The target is a NUDIX domain-containing protein from Omnitrophica bacterium: MFEREFSSGGIVIRRSGEGIYVLLIKDGYGHWTWPKGHLDKNETPQEAAAREIKEEAGIADLDLLAKVGQTQYFYRLNGALRFKTVHLYLFETREVALKIQKSEIDSGEWLSPRDALERIEYRGSGKLLKKAIDKFSVIKKVL

The starting antibody Fv, with each chain numbered sequentially: VH: QVQLVQSGAEVKKPGASVKVSCKAFGYTFTDANIHWVRQAPGQGLEWVGWINPDNGKTNYAQKFQGRVTMTRDTSISTAYMELSRLRSDDTAVYYCARRYNKPSSRPIWGQGTMVTVSS VL: DIQMTQSPSSVSASVGDRVTIACRASESDDFDVNWYQQRPGKAPQLLIYAAAILQSGVPSRFSGSGSGTDFTLTINSLQPEDFATYYCQQDDILTWTFGGGTKLEIK

Folding the sequences together gives this model.
């Protein structure tokens, strides 16, 4: 009746002596968001998120901290009904240098939490980003 | 190949303590938390807690707080769970399981250790 | 702490039936949900992770769905080897919680 489709993305946070920084990228449509993409065959959502972060922004050393959420929606493509699930994960890195995949990504930047929340553009992304930042604080208190 | 190998079955009297070991193979021991889960005969799975082998920090389920101690020896890639003041209702199979803190977060389970508490 | 309420606790079904097992989290979706199959005398074996993704080697008659607080495991066209106990699990970096289990018996 319908095809299932999966994408995964990651919110990447690094710590600095003065605070934390969040990775955003400007996608090929000119919008600020987190790295994301489709799952490859036999890939977990966590693996897909990490691979997309590495491909799009060059960050490879990632600690998986939490699932932030997921969204599910129907849409039509070429008359076919599709049910898309988008997974979102929280990562920490010690890496600072970005290597942006210029073929698909316009730019990338480390931003303070406030600046990232102001910059992020897709509907609903601000809520998920804030959730991720709050989860980061809780997790680092326990671990 | 990633594998967790647990110590053998134990029989204990009420009031005693038991220490179960979990030896890790096929990965860097300090890269992943070790969880402990138990299952009493005919019952469901019950989380006991975890240890972070890198720094030794632990987080225990409230039910076991004060009776469980989780430790590790990084030189031999081994995690331990000690349960004290044993009661007959602590009779269970005790599993260790690895939760990888990297993107591949599929749990790997040890074979289980039967602990029997009887007079 | 998050609780996982699993229902039914047991189900009796025939080969070829469709069976659905439900799992409800006490709090909203802040974690992955895994599903395990456990045969008598064996360790639990992962069937589904991230609510919906089949583990390698798991037959396509198994499926998972759900988000937020409500999750389901469905077995389409039940086979003799599917008679086992099934558990849902909240998989979070801070804690794990298991559902109470569902024993699937042949009618």
């Amino acid at each position: 009746m319908f095809e299932r489709e999966f994408s995964s993305g990651g919110i990447v946070i690094r710590r600095s002596g003065e605070g934390i920084y969040v990775l955003l990228i400007k996608d090929g449509y000119g919008h600020w968001t987190w790295p994301k993409g489709h799952l490859d065959k036999n890939e977990t959502p966590q693996e897909a998120a990490a691979r997309e972060i590495k491909e799009e922004a060059g960050i490879a050393d990632l600690d998986l901290l939490a699932k932030v959420g997921q969204t599910q929606y129907f849409y039509r493509l070429n008359g076919a009904l599709r049910f898309k699930t988008v997974h979102l994960y929280l990562f920490e890195t010690r890496e600072v240098a970005l290597k942006i995949q210029k073929s698909e990504i316009d730019s990338g930047e480390w931003l303070s939490p406030r600046d990232a929340l102001e910059r992020i553009e897709y509907r609903g992304s601000g809520k998920l980003l804030k959730k991720a930042i709050d989860k980061f604080s809780v997790i680092k208190k326990v671990l | 190949q990633v594998q967790l190998v647990q110590s053998g079955a134990e029989v204990k009297k009420p009031g005693a303590s038991v220490k179960v070991s979990c030896k890790a193979f096929g990965y860097t021991f300090t890269d992943a938390n070790i969880h402990w889960v138990r299952q009493a005969p005919g019952q469901g799975l019950e989380w006991v807690g975890w240890i972070n082998p890198d720094n030794g920090k632990t987080n225990y389920a409230q039910k076991f707080q004060g009776r469980v101690t989780m430790t590790r020896d990084t030189s031999i890639s081994t995690a331990y769970m000690e349960l004290s003041r044993l009661r007959s209702d602590d009779t269970a199979v005790y599993y260790c399981a690895r939760r990888y803190n990297k993107p591949s977060s599929r749990p790997i389970w040890g074979q289980g250790t039967m602990v029997t508490v009887s007079s | 702490d998050i609780q996982m309420t699993q229902s039914p606790s047991s189900v009796s079904a025939s080969v070829g039936d469709r069976v659905t097992i439900a799992c409800r989290a006490s709090e909203s979706d802040d974690f992955d949900v895994n599903w395990y199959q456990q045969r008598p005398g064996k360790a639990p074996q992962l069937l589904i992770y991230a609510a919906a993704i089949l583990q390698s080697g798991v037959p396509s008659r198994f499926s998972g769905s759900g988000s937020g607080t409500d999750f389901t495991l469905t077995i389409n066209s039940l086979q003799p080897e599917d008679f086992a106990t099934y558990y849902c699990q909240q998989d979070d970096i801070l804690t794990w919680t298991f559902g109470g289990g569902t024993k699937l018996e042949i009618k």

Every structure and binding effect here is a prediction model's presumably sensible estimate, not a measurement.

The first round mutates light-chain D to F at position 32, which is predicted to diminish binding. The aspartate forms a salt bridge with target K67 and hydrogen bonds to target Q46 and Y89, while also resting against K67 and Y89. With phenylalanine, the antibody cannot be placed reliably on the target. A nonpolar ring can supply neither the charge nor the hydrogen bonds, which probably accounts for the loss. The starting design remains the incumbent.

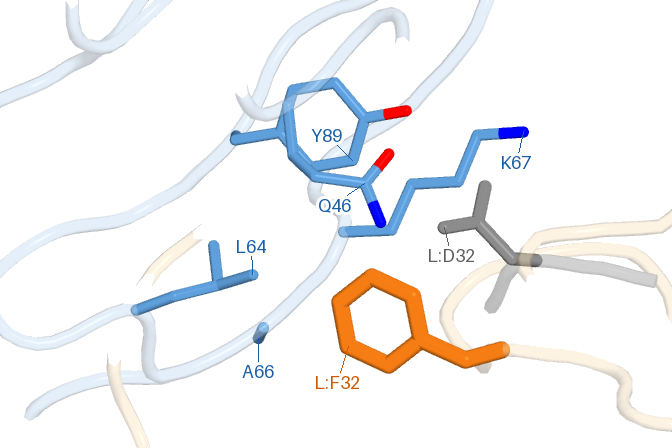
Light-chain D to F at position 32, with the old side chain in gray, the new one in orange, and target Q46, K67 and Y89 in blue. Each close-up shows one of several predicted models, with close polar atoms joined by dashes; the text goes by what most predictions agree on, which may be fewer bonds.

Next, light-chain I to Y at position 93 comes out behind in the prediction. Isoleucine sits against a hydrophobic patch made of target L65, I139 and L143. The mutant has no trustworthy modelled arrangement, so we can only infer that tyrosine is too large for this spot.

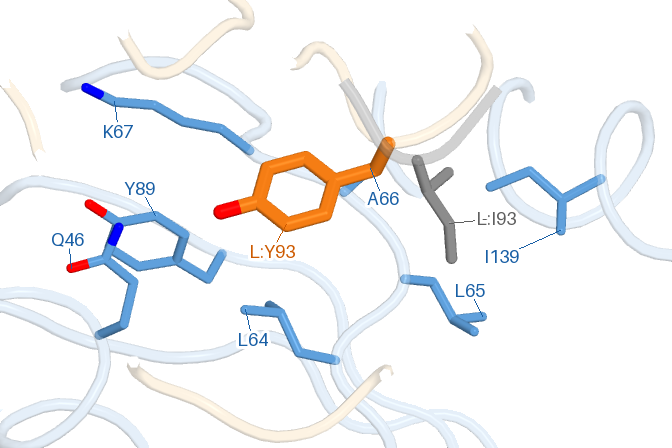
Light-chain I to Y at position 93, shown with target L64, L65 and I139.

Heavy-chain W to I at position 50 is predicted to boost binding greatly. Tryptophan lies against V142 and L143, the last residues of the target, whereas isoleucine touches only L143. Around it, heavy-chain N59 gains contact with target V142, and light-chain L94 takes over from light-chain I93 in touching target L143. Hydrogen bonds from light-chain D32 to target Y89 and from light-chain S67 to target Q72 are lost. The smaller side chain may let the target's tail settle more comfortably between the chains. This variant becomes the incumbent.

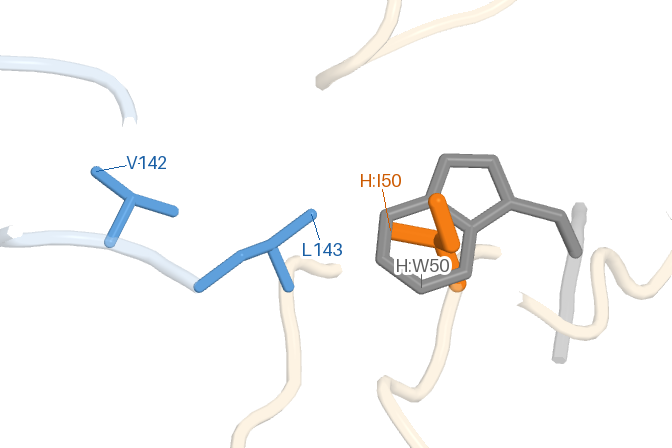
Heavy-chain W to I at position 50, beside target V142 and L143.

In the same loop, heavy-chain N to H at position 52 is computed to be strongly unfavorable. The asparagine leans on target L143 and hydrogen bonds to its backbone, while the histidine variant yields no dependable complex. Histidine can form hydrogen bonds too, but its ring probably cannot match the position of the compact amide.

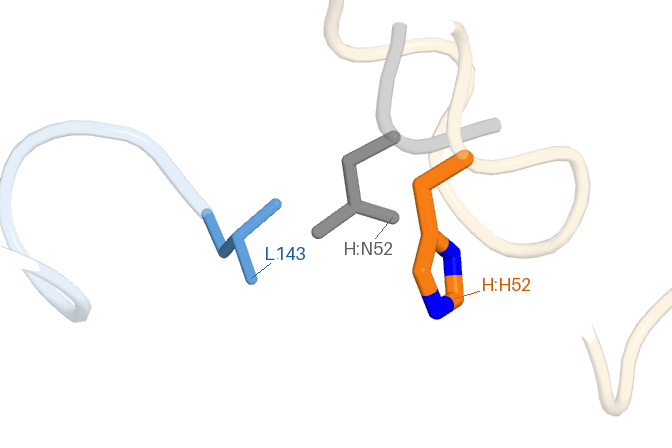
Heavy-chain N to H at position 52, with target L143.

Light-chain I to H at position 93 leaves predicted binding essentially unchanged. In the incumbent, isoleucine touches target L65 and I139. Histidine keeps the L65 contact and adds a hydrogen bond to that residue's backbone, but gives up I139. Gain and loss plausibly cancel, and isoleucine stays.

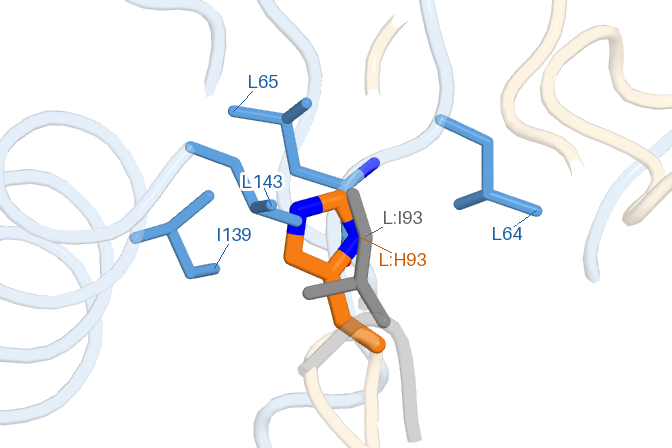
Light-chain I to H at position 93, near target L65 and I139.

Light-chain I to V at position 93 comes out level with the incumbent in the prediction. Valine, one carbon smaller, still reaches target L65 and I139, although light-chain Y49 loses touch with target T44. The extra carbon seems to matter little, and the mutation is not carried forward.

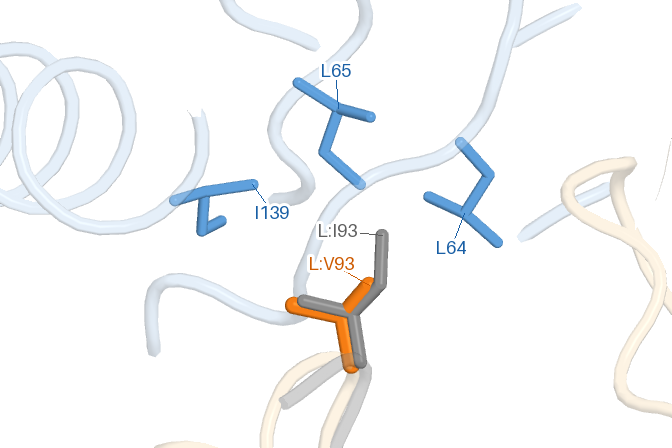
Light-chain I to V at position 93, with target L64, L65 and I139.

The next round, heavy-chain I to F at position 50, is expected to reduce affinity sharply. Isoleucine rests on target L143, but with phenylalanine no convincing binding geometry emerges. Both aromatic residues seen here trail isoleucine by a wide margin, which suggests that hydrophobicity is not enough and the space suits a smaller aliphatic shape.

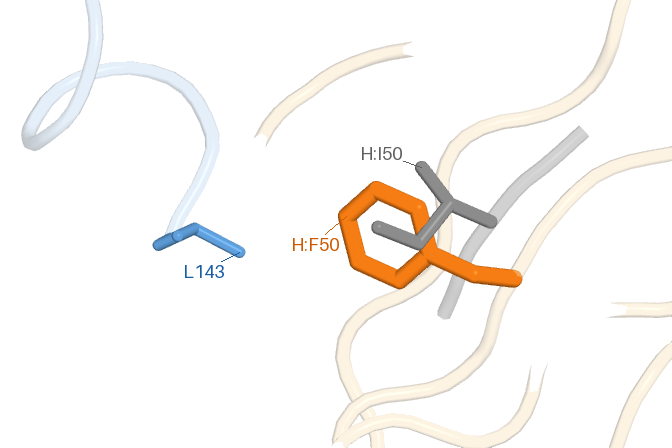
Heavy-chain I to F at position 50, next to target L143.

Heavy-chain P to F at position 103 falls far behind in the prediction. Proline nestles against Q46, E47 and A50 on a target helix. Phenylalanine loses Q46, keeps the other two and reaches target L62 and F91. Heavy-chain R106 also gains contact with target T44 and a salt bridge to target E47, and light-chain D32 recovers its hydrogen bond to target Y89. These added contacts do not explain the result. One possibility is that proline's rigid ring holds CDR-H3, the third heavy-chain binding loop, in a useful shape.

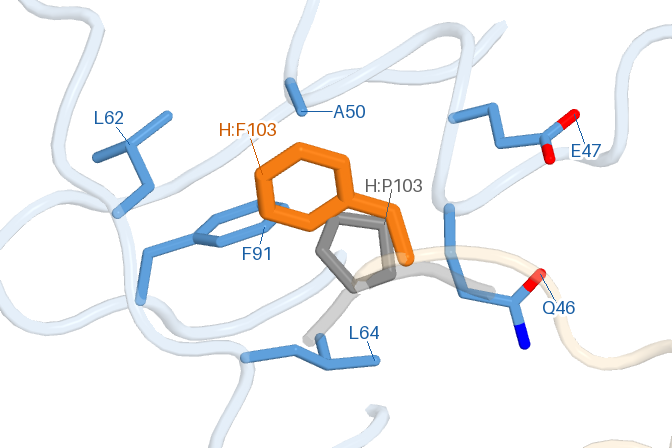
Heavy-chain P to F at position 103, among target Q46, E47, A50, L62 and F91.

Changing heavy-chain N to M at position 55 is computed to be unfavorable. Asparagine hydrogen bonds to the backbone of target L143, whereas methionine makes no lasting contact with the target. The likely cost is a polar anchor removed with nothing to replace it.

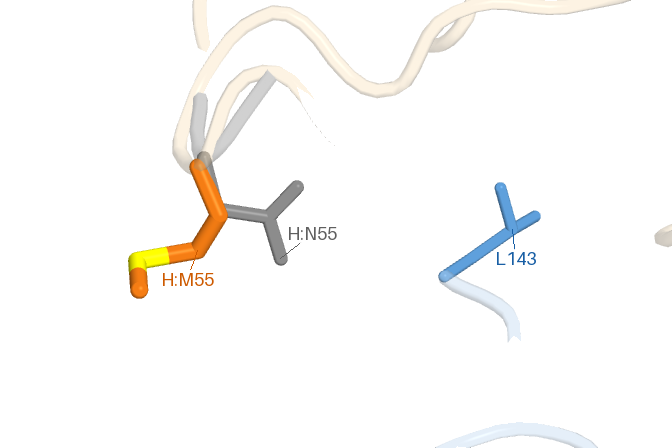
Heavy-chain N to M at position 55, shown with target L143.

Light-chain L to P at position 94 is predicted to diminish binding. Leucine spans target I139, V142 and L143, and proline retains only the latter two. A salt bridge appears between light-chain D92 and target K135, but apparently does not make up for the shorter hydrophobic reach or the constraint proline puts on the backbone.

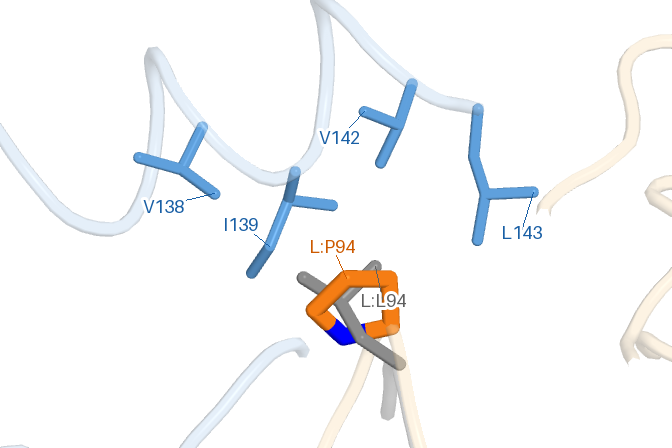
Light-chain L to P at position 94, beside target I139, V142 and L143.

With light-chain L to K at position 94, affinity is expected to drop steeply. The incumbent's contacts with target I139, V142 and L143 give way to a complex too uncertain to interpret. Burying a charged amine among these oily side chains would strip it of water without offering a partner, a likely source of the penalty.

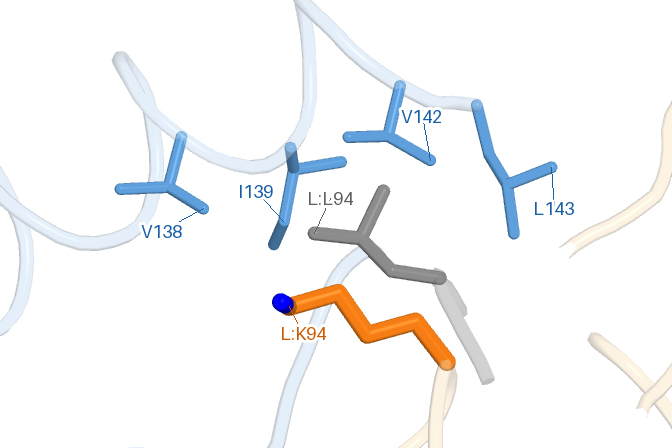
Light-chain L to K at position 94, with target V138, I139, V142 and L143.

Heavy-chain N to F at position 55 comes out behind in the prediction. The hydrogen bond to the backbone of target L143 disappears, and the ring finds no consistent partner on the target. Together with the methionine result, this suggests that the position contributes through polar chemistry that a hydrophobic side chain cannot replace.

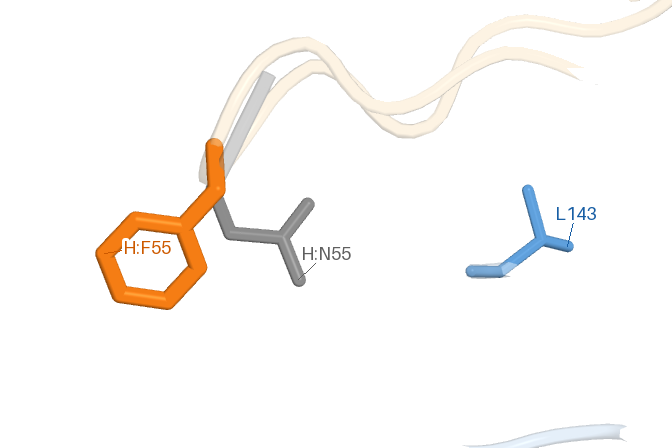
Heavy-chain N to F at position 55, drawn with target L143.

Mutating heavy-chain S to Y at position 104 is expected to reduce affinity. Serine sits against target E47, while tyrosine only grazes target T44, Q46, E47 and L64. Its neighbors suffer too: heavy-chain K102 loses a hydrogen bond to the backbone of target L62, and heavy-chain P103 parts from target Q46 and E47. The bulky ring seems to nudge the loop out of its seat.

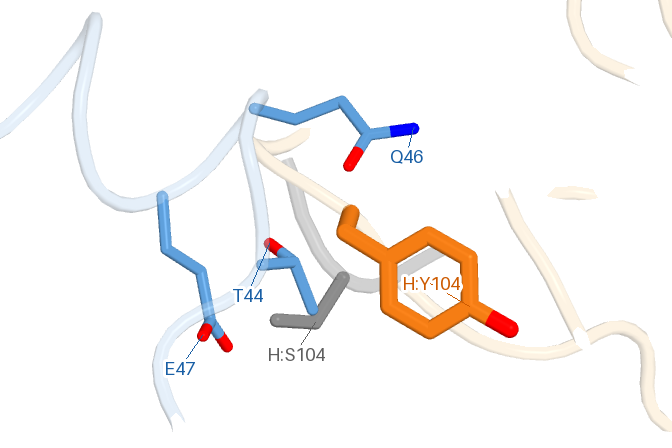
Heavy-chain S to Y at position 104, near target T44, Q46 and E47.

Heavy-chain P to Q at position 103 is computed to be highly unfavorable. Of proline's contacts with target Q46, E47 and A50, glutamine keeps only A50. Heavy-chain K102 again loses its hydrogen bond to the target L62 backbone, and heavy-chain S104 leaves target E47. An aromatic and a flexible polar replacement both fare badly, supporting the idea that proline organizes this loop.

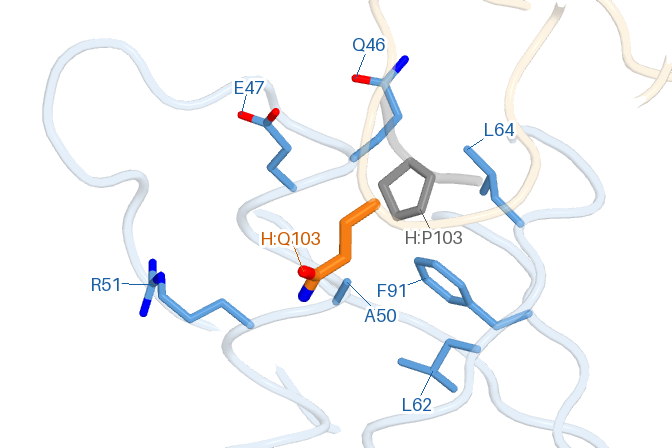
Heavy-chain P to Q at position 103, with target Q46, E47, A50 and L62.

For heavy-chain S to K at position 104, the computed effect is about neutral. Lysine lies against target E47 as serine does, with no salt bridge despite the opposite charges. Its flexible chain can perhaps bend aside where tyrosine's ring cannot. The incumbent keeps its serine.

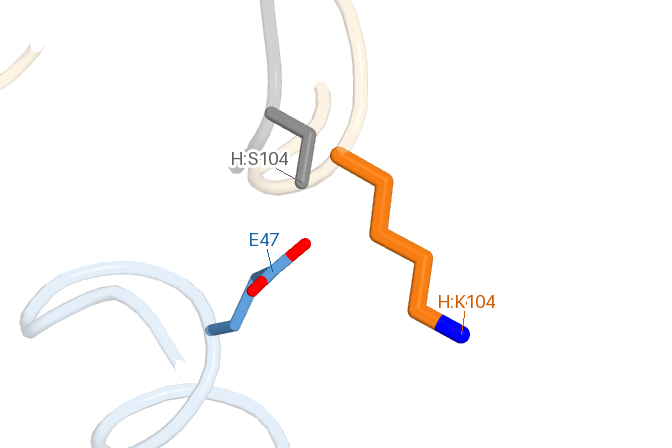
Heavy-chain S to K at position 104, beside target E47.

Light-chain I to S at position 53 is expected to enhance affinity. Isoleucine presses against target T44 and P45, which serine merely brushes. Reduced contact does not by itself explain a gain, though a small polar residue may relieve crowding at the start of the target helix. This variant becomes the incumbent.

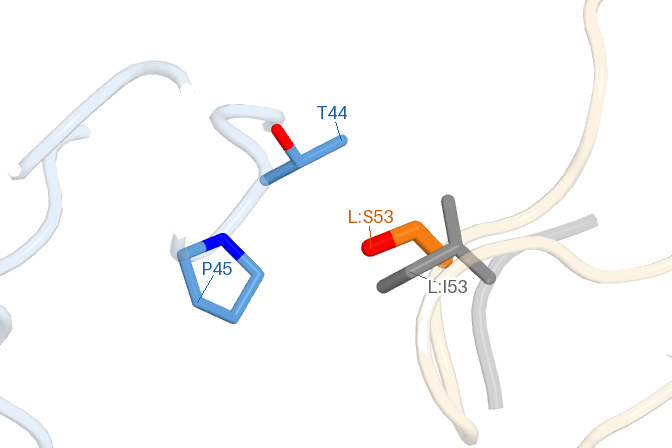
Light-chain I to S at position 53, with target T44 and P45.

The best design overall carries heavy-chain W to I at position 50 and light-chain I to S at position 53. It comes out far ahead of the start in the prediction, with moderate confidence in its modelled interface.

Its sequence is: VH: QVQLVQSGAEVKKPGASVKVSCKAFGYTFTDANIHWVRQAPGQGLEWVGIINPDNGKTNYAQKFQGRVTMTRDTSISTAYMELSRLRSDDTAVYYCARRYNKPSSRPIWGQGTMVTVSS VL: DIQMTQSPSSVSASVGDRVTIACRASESDDFDVNWYQQRPGKAPQLLIYAAASLQSGVPSRFSGSGSGTDFTLTINSLQPEDFATYYCQQDDILTWTFGGGTKLEIK

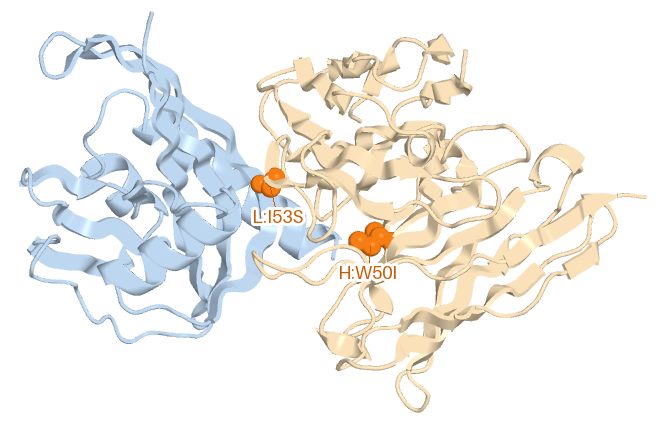
The whole final complex, with the target in pale blue, the antibody in pale orange, and the side chains that differ from the start as orange spheres.

At the target's hydrophobic tail, the predictions favor medium-sized aliphatic side chains: heavy-chain I50 against target L143, and light-chain L94 across target I139, V142 and L143. They also favor heavy-chain N52 and N55, whose amides hydrogen bond to the target L143 backbone. Light-chain position 93, facing target L65, accepts isoleucine, valine or histidine.

Along the target helix bearing Q46, E47 and A50, the preference is for proline at heavy-chain 103 and serine or lysine at heavy-chain 104, with a small serine nearby at light-chain 53. Light-chain 32 is best left as aspartate, pairing with target K67, Q46 and Y89. The final model also shows salt bridges from heavy-chain K102 to target D61 and D63 and from light-chain D30 to target K131, plus a backbone hydrogen bond between heavy-chain N101 and target L64, though no round mutates these positions.

The predictions argue against aromatic bulk at heavy-chain 50, 52, 103 and 104, tyrosine at light-chain 93, and glutamine at heavy-chain 103. They likewise disfavor hydrophobic replacements for the polar anchors at heavy-chain 55 and light-chain 32, and lysine or proline at light-chain 94. On this surface, they favor a snug, chemically matched fit over a larger side chain.